Biochemist: The target is a putative RNase H-like HicB family nuclease from Alphaproteobacteria, or possibly one domain of it: MLYYGILDGSGEVWGVRIPDLPGCHGGGATAAAAIADALTAAAEWIGDGEAPQPRPMVEVVALAEAGDVVVMVPVQRDAGL

The starting binder is a 120-residue nanobody: QVQLQESGGGLVQAGGSLRLSCAASGSISRIEMMGWYRQAPGKEREFVAGILRDGTTSYADSVKGRFTISRDNDTVYLQMNSLKPEDTAVYYCAALLLGIDDFILMYTYWGQGTQVTVSS

In silico complex, binder last:
Amino acid sequence: MLYYGILDGSGEVWGVRIPDLPGCHGGGATAAAAIADALTAAAEWIGDGEAPQPRPMVEVVALAEAGDVVVMVPVQRDAGL
Amino acid sequence: QVQLQESGGGLVQAGGSLRLSCAASGSISRIEMMGWYRQAPGKEREFVAGILRDGTTSYADSVKGRFTISRDNDTVYLQMNSLKPEDTAVYYCAALLLGIDDFILMYTYWGQGTQVTVSS
């Protein structure tokens, strides 16, 4: 499953939100740390549940503000979940 | 790095046509996609049409068959035919650039917007 997240922040305060996973957030002191945290948060958000269908990238871009970065958030799933 | 300037908006009667233009300047060689988004008052911004570096186009269902996106070098056009009052919005040009060292990142650039008003 490939979700698209929105990375925002500056200096030492960074966050990633994933519109298809409501309430799923990653954070960190760098963009890279926030992205890594978001990957973990997405896997935990889904857990053993049914993964929501990702919306297309172009629809996630509509939610981005000036200065935001759209990021790829791949989430691996077991077959048969 | 990338500046986007929209033009071509205006007032038109329903059933009419308009052609929007978006000129990109700056680091344009890294643009992977250019596209058009629109926002009506009190509504969320929505995707309208996009064109990839390889020429692949995509459209929102609400505009398919009426709108055509095209690209000539650093300028993207949106031909809007058979306009309806519900097409009334501010239209924004957008560009997505891949990150230099990290291709999972897509940097988003927006124009200032151009108003399209379709009267019934």

Where do they meet?

Structural biologist: The structures and binding effects are all computed, not measured. Numbering runs sequentially along each chain, without an antibody scheme. The site is largely hydrophobic and has two parts. A target helix presents M57, V58, V61 and A62 to the binder's framework residues Y37, F47 and W110, plus L96 in CDR3. A target strand, D68 through M72, pairs with binder CDR3 residues 104 to 108.

Biochemist: Does the binder variant with I104S, M106L and Y107K bind more tightly than the start?

Structural biologist: No, predicted binding is essentially unchanged. In CDR3, S104 loses the backbone hydrogen bond to target M72, and L106 loses methionine's packing against target Y4, M57 and V70. K107 adds contact with target G67, and binder T108 gains hydrogen bonds, which may compensate. The start remains the incumbent, our best design so far.

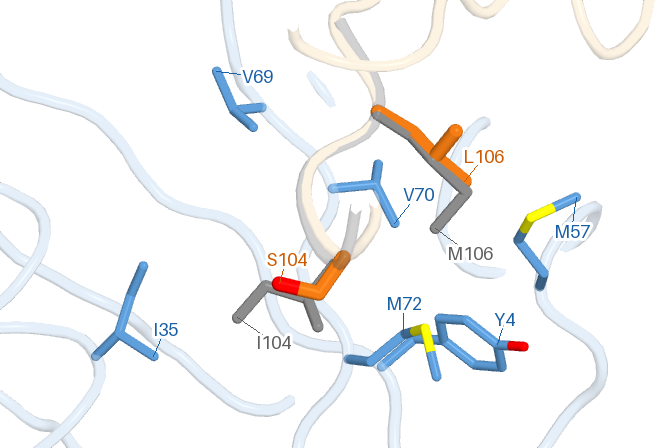
M106L and I104S near target Y4, M57, V70 and M72, with old side chains gray, new ones orange and target residues blue. Throughout, dashed lines are the polar contacts of just the one model drawn; only those that persist from model to model count as bonds in the text.

Biochemist: Does I104S alone weaken binding?

Structural biologist: No, it is predicted to strengthen it, and this variant becomes the incumbent. Here serine, like isoleucine, touches target M72 and shares a backbone hydrogen bond with it, so the contacts don't explain the gain.

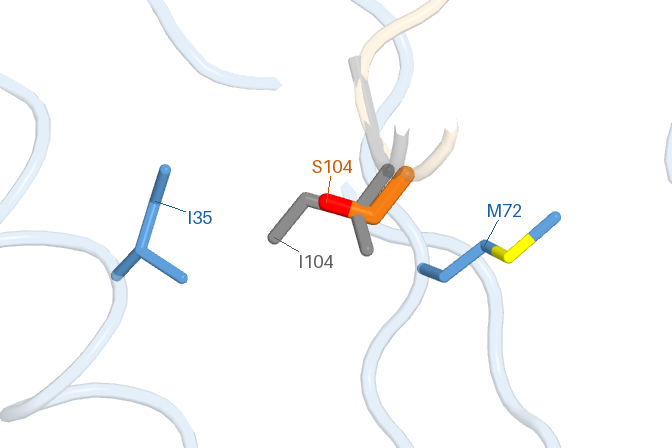
I104S beside target I35 and M72.

Biochemist: Should I expect L96Y with S104M to boost binding?

Structural biologist: No, expect a steep decline. The incumbent's L96 rests on target M57 and V61, and its S104 on target M72, but the variant cannot be placed reliably. Tyrosine might be too bulky against the helix, though either mutation could be responsible.

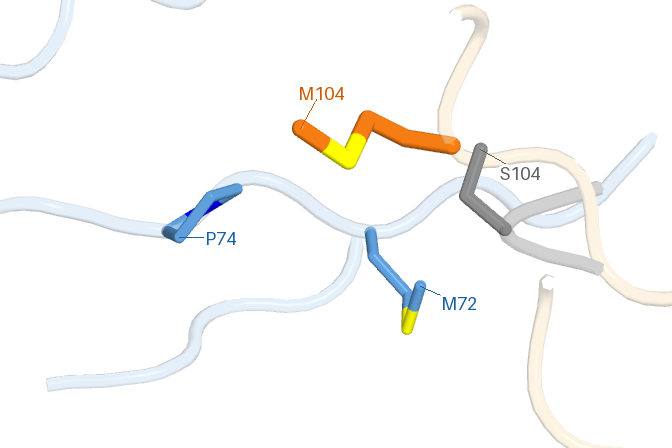
S104M with target M72 and P74.

Biochemist: Up, down or flat: how does Y107R affect binding?

Structural biologist: Down, by prediction. The CDR3 tyrosine lies against target V69, whereas arginine only grazes target D68 and V69. Binder M33 also loses contact with target V58. The lost packing may outweigh a new hydrogen bond from binder T108 to the backbone of target E65.

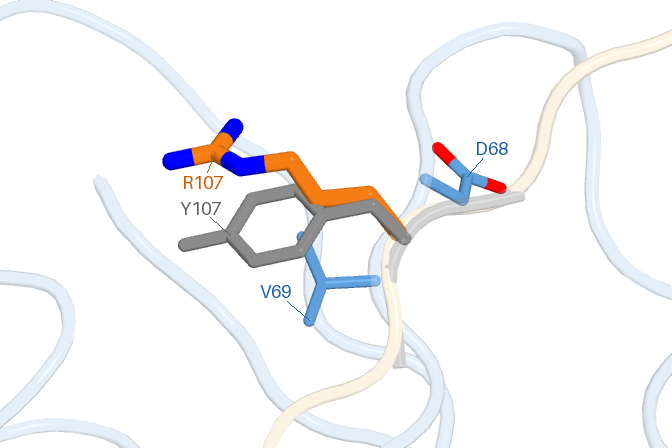
Y107R beside target D68 and V69.

Biochemist: Does the variant with S104Y and T108K gain or lose affinity against the incumbent?

Structural biologist: It loses a great deal of predicted affinity. Binder S104 and T108 hydrogen-bond to opposite ends of the target strand, at M72 and D68. Larger side chains may disturb that pairing, but there is no trustworthy structure of the variant to confirm it.

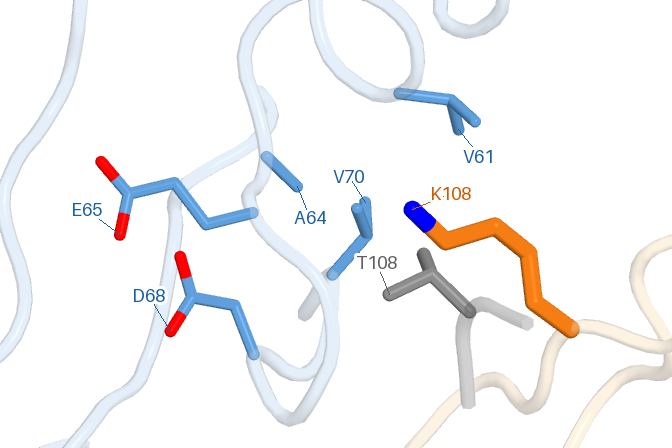
T108K among target V61, A64, E65, D68 and V70.

Biochemist: Does L96S with S104V give tighter binding?

Structural biologist: No, modelled binding is far weaker, and the complex is too uncertain to read. Small, polar serine would plausibly give up leucine's hydrophobic cover of target M57 and V61, but I can't separate that from the mutation facing target M72.

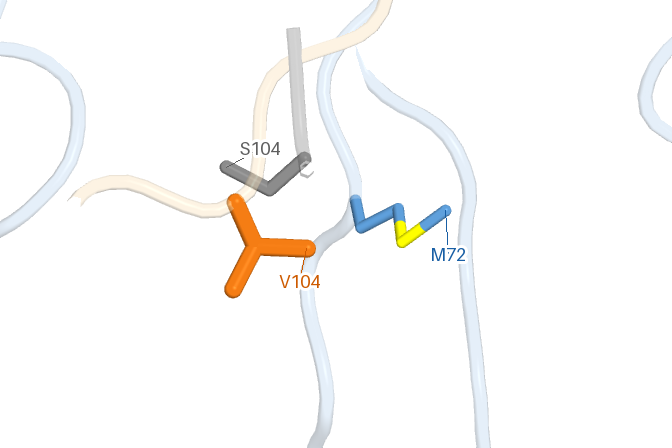
S104V with target M72.

Biochemist: Does L52F weaken binding?

Structural biologist: No, it strengthens it in the prediction. This CDR2 leucine has no stable target contact, while phenylalanine reaches target M57, and aromatic rings generally sit well against methionine. Binder framework residue R45 also gains hydrogen bonds to the backbone of target A62 and A64, although binder M33 leaves target V58. L52F joins I104S in the incumbent.

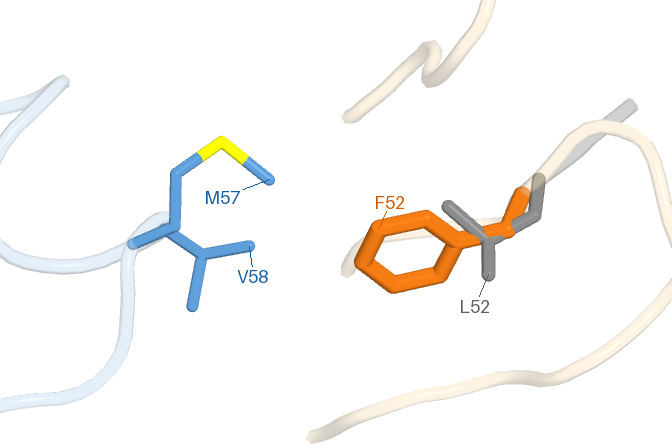
L52F beside target M57 and V58.

Biochemist: Should I expect a boost from M106L, Y107R and T108V together?

Structural biologist: Yes, a boost is predicted, and all three carry forward. L106 keeps contact with target M57 and the backbone bond to target V70, though it packs less widely. R107 retains target V69 and adds a hydrogen bond to the backbone of target G67. V108 nestles against target V61 and A64 while pairing with the target backbone at G67 and D68. Swapping threonine's hydroxyl for a methyl may suit that nonpolar spot, but no mutation gets sole credit. Y107R alone is unfavorable in the earlier background, so its effect may depend on its neighbors.

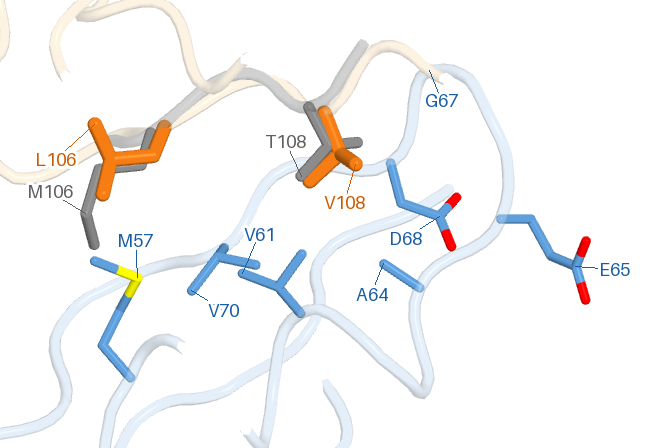
T108V and M106L among target M57, V61, A64, G67, D68 and V70.

Biochemist: Up, down or flat for M33Y?

Structural biologist: Flat, as computed, so the incumbent stays. Either CDR1 side chain touches target V58. Binder F47 and F52 pick up target E59 and V58 respectively, while binder V108 loses target V61, perhaps an even trade.

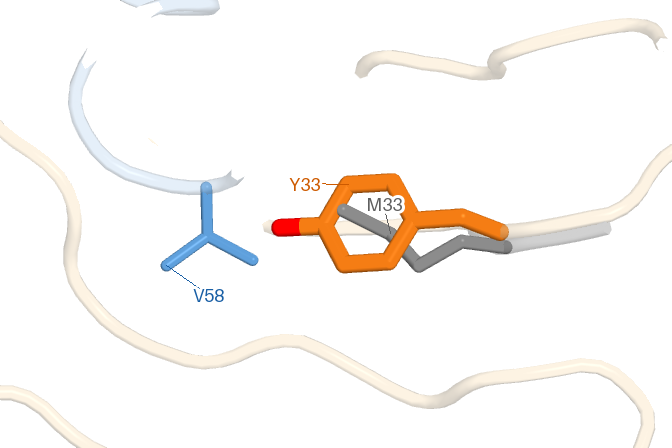
M33Y beside target V58.

Biochemist: Explain whether the L96I, L106R and V108I variant gains or loses affinity.

Structural biologist: It loses predicted affinity. I96 preserves leucine's helix contacts, but R106 leaves target M57, and I108 loses target A64 and the backbone pairing with target G67 and D68. Binder R45's hydrogen bonds and F52's packing also disappear. A charge at 106 or extra bulk at 108 may fit this hydrophobic surface poorly.

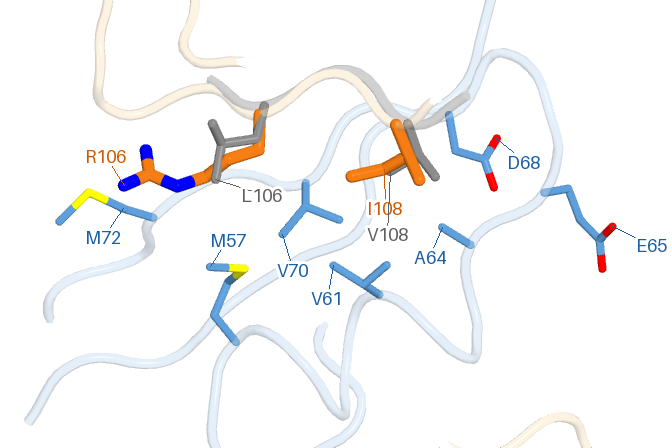
V108I and L106R among target M57, V61, A64, D68 and V70.

Biochemist: Does the E32Q variant bind more tightly than the incumbent?

Structural biologist: No, computed binding is weaker. The mutation removes a negative charge from CDR1, but neither residue makes lasting contact with the target, so the contacts offer no explanation.

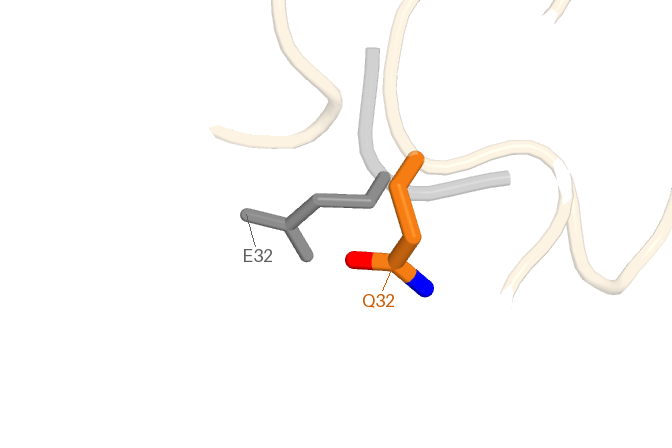
E32Q, with no target residue close enough to draw.

Biochemist: Does S104K with L105F weaken binding?

Structural biologist: Yes, it is predicted to. F105 keeps leucine's contacts with target V69 and V71 and adds target I35, while K104 only brushes the strand where serine rests on target M72. Lysine may be the liability, but the larger ring could also fit less well.

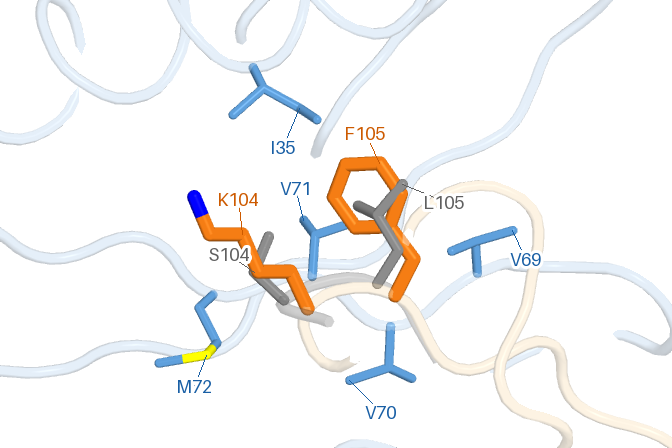
L105F and S104K near target I35, V69, V71 and M72.

Biochemist: Should I expect D101G, S104T and R107L to boost binding?

Structural biologist: No, expect a decline. CDR3 position 101 has no consistent target contact either way, and T104 stays on target M72, adding a backbone bond. L107, however, loses arginine's hold on target G67 and V69. Binder R45's hydrogen bonds go too, as does binder V108's bond to target G67, suggesting that this end of the interface loosens.

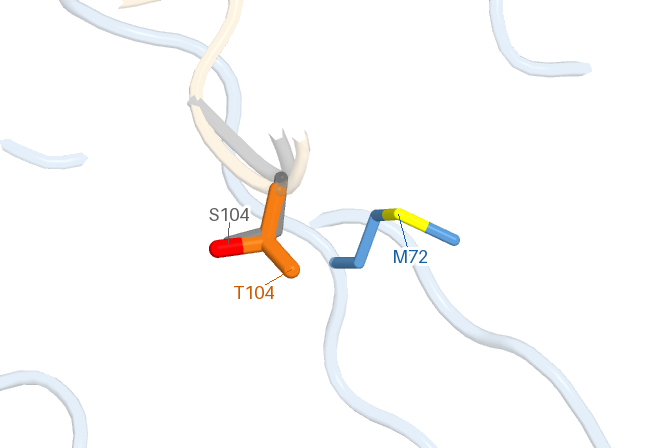
S104T beside target M72.

Biochemist: Up, down or flat for S104M, L105E and R107G?

Structural biologist: Down, in the model. M104 still touches target M72, but E105 keeps only target V69, losing V71, and G107 gives up the hydrogen bond to target G67. Putting a charge against valines and removing arginine's side chain could both cost something.

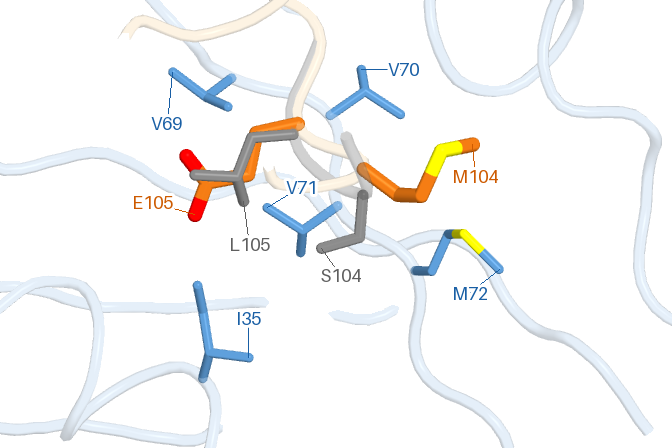
L105E and S104M near target I35, V69, V71 and M72.

Biochemist: Does the I28T variant gain or lose affinity?

Structural biologist: Neither; predicted affinity is about the same, and the incumbent stands. That fits a CDR1 position where neither isoleucine nor threonine steadily engages the target.

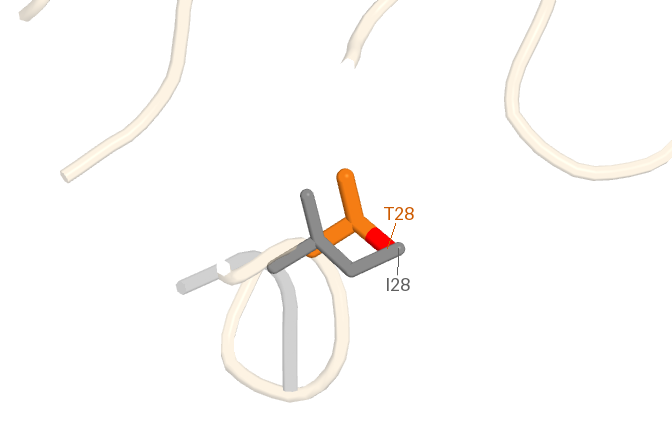
I28T, with no target residue near enough to show.

Biochemist: Does the variant with M33Y and G99V bind more tightly than the incumbent?

Structural biologist: Yes, it is predicted to, and it takes over. In CDR3, V99 reaches target V69, where glycine has no stable contact. Y33 stays on target V58, joined by binder F52, although binder L106 and V108 lose target M57 and V61 respectively. Since M33Y alone is flat, I infer that the new valine matters, by itself or together with the tyrosine.

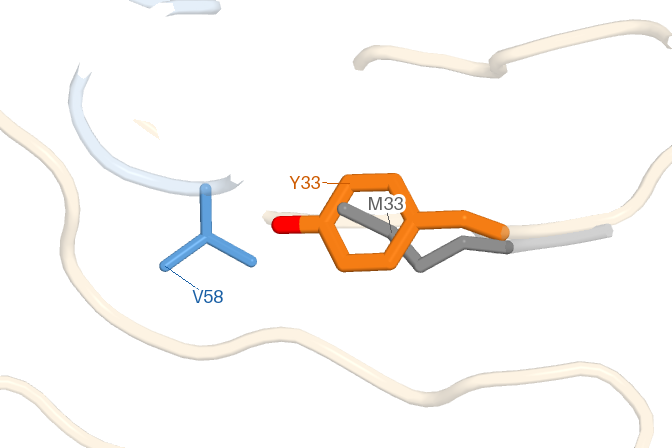
M33Y next to target V58.

Biochemist: Do Y33T, V99I and S104M weaken binding?

Structural biologist: Yes, modelled binding falls. I99 still touches target V69, but the shorter T33 loses target V58, and M104 loses the backbone bond to target M72. Binder F52 also slips off target M57. Binder L106 and V108 regain their helix contacts, apparently without making up the difference.

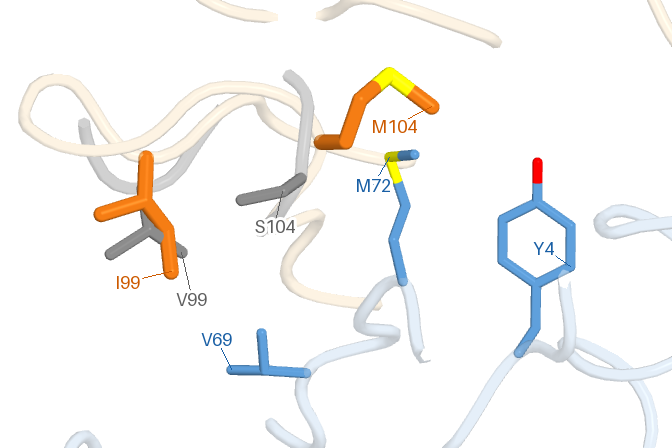
S104M and V99I with target Y4, V69 and M72.

Biochemist: Which design is best overall?

Structural biologist: The one carrying M33Y, L52F, G99V, I104S, M106L, Y107R and T108V. It is predicted to bind far better than the start, with a confidently modelled interface: QVQLQESGGGLVQAGGSLRLSCAASGSISRIEYMGWYRQAPGKEREFVAGIFRDGTTSYADSVKGRFTISRDNDTVYLQMNSLKPEDTAVYYCAALLLVIDDFSLLRVYWGQGTQVTVSS

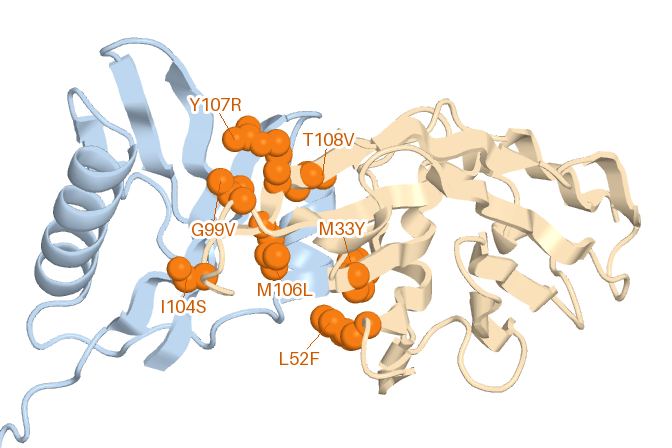
The whole final complex, with the target pale blue, the binder pale orange and side chains that differ from the start as orange spheres.

Biochemist: So what does this target want from a binder?

Structural biologist: The predictions favor hydrophobic cover on the helix and backbone pairing along the strand. The binder's aromatic Y33, Y37, F47, F52 and W110, with aliphatic L96, cover the target helix from M57 to A62, while binder R45 hydrogen-bonds to the backbone at its end. Methionine does about as well as tyrosine at binder position 33 where they are directly compared.

Along the target strand, the favored binder has small serine at 104, leucine at 106 and compact valine at 108, all pairing through their backbones. Its nonpolar V99 and L105 cover target V69, with L105 also on target V71. Arginine at 107 reaches target G67 in the company of binder L106 and V108.

The predictions discourage tyrosine or serine at binder position 96, charges at 105, 106 or 108, large residues at 104, and replacing R107 with leucine or glycine. Those warnings come from combined mutations, so each is tentative. They also favor keeping binder E32 over glutamine, even though it has no steady contact with the target.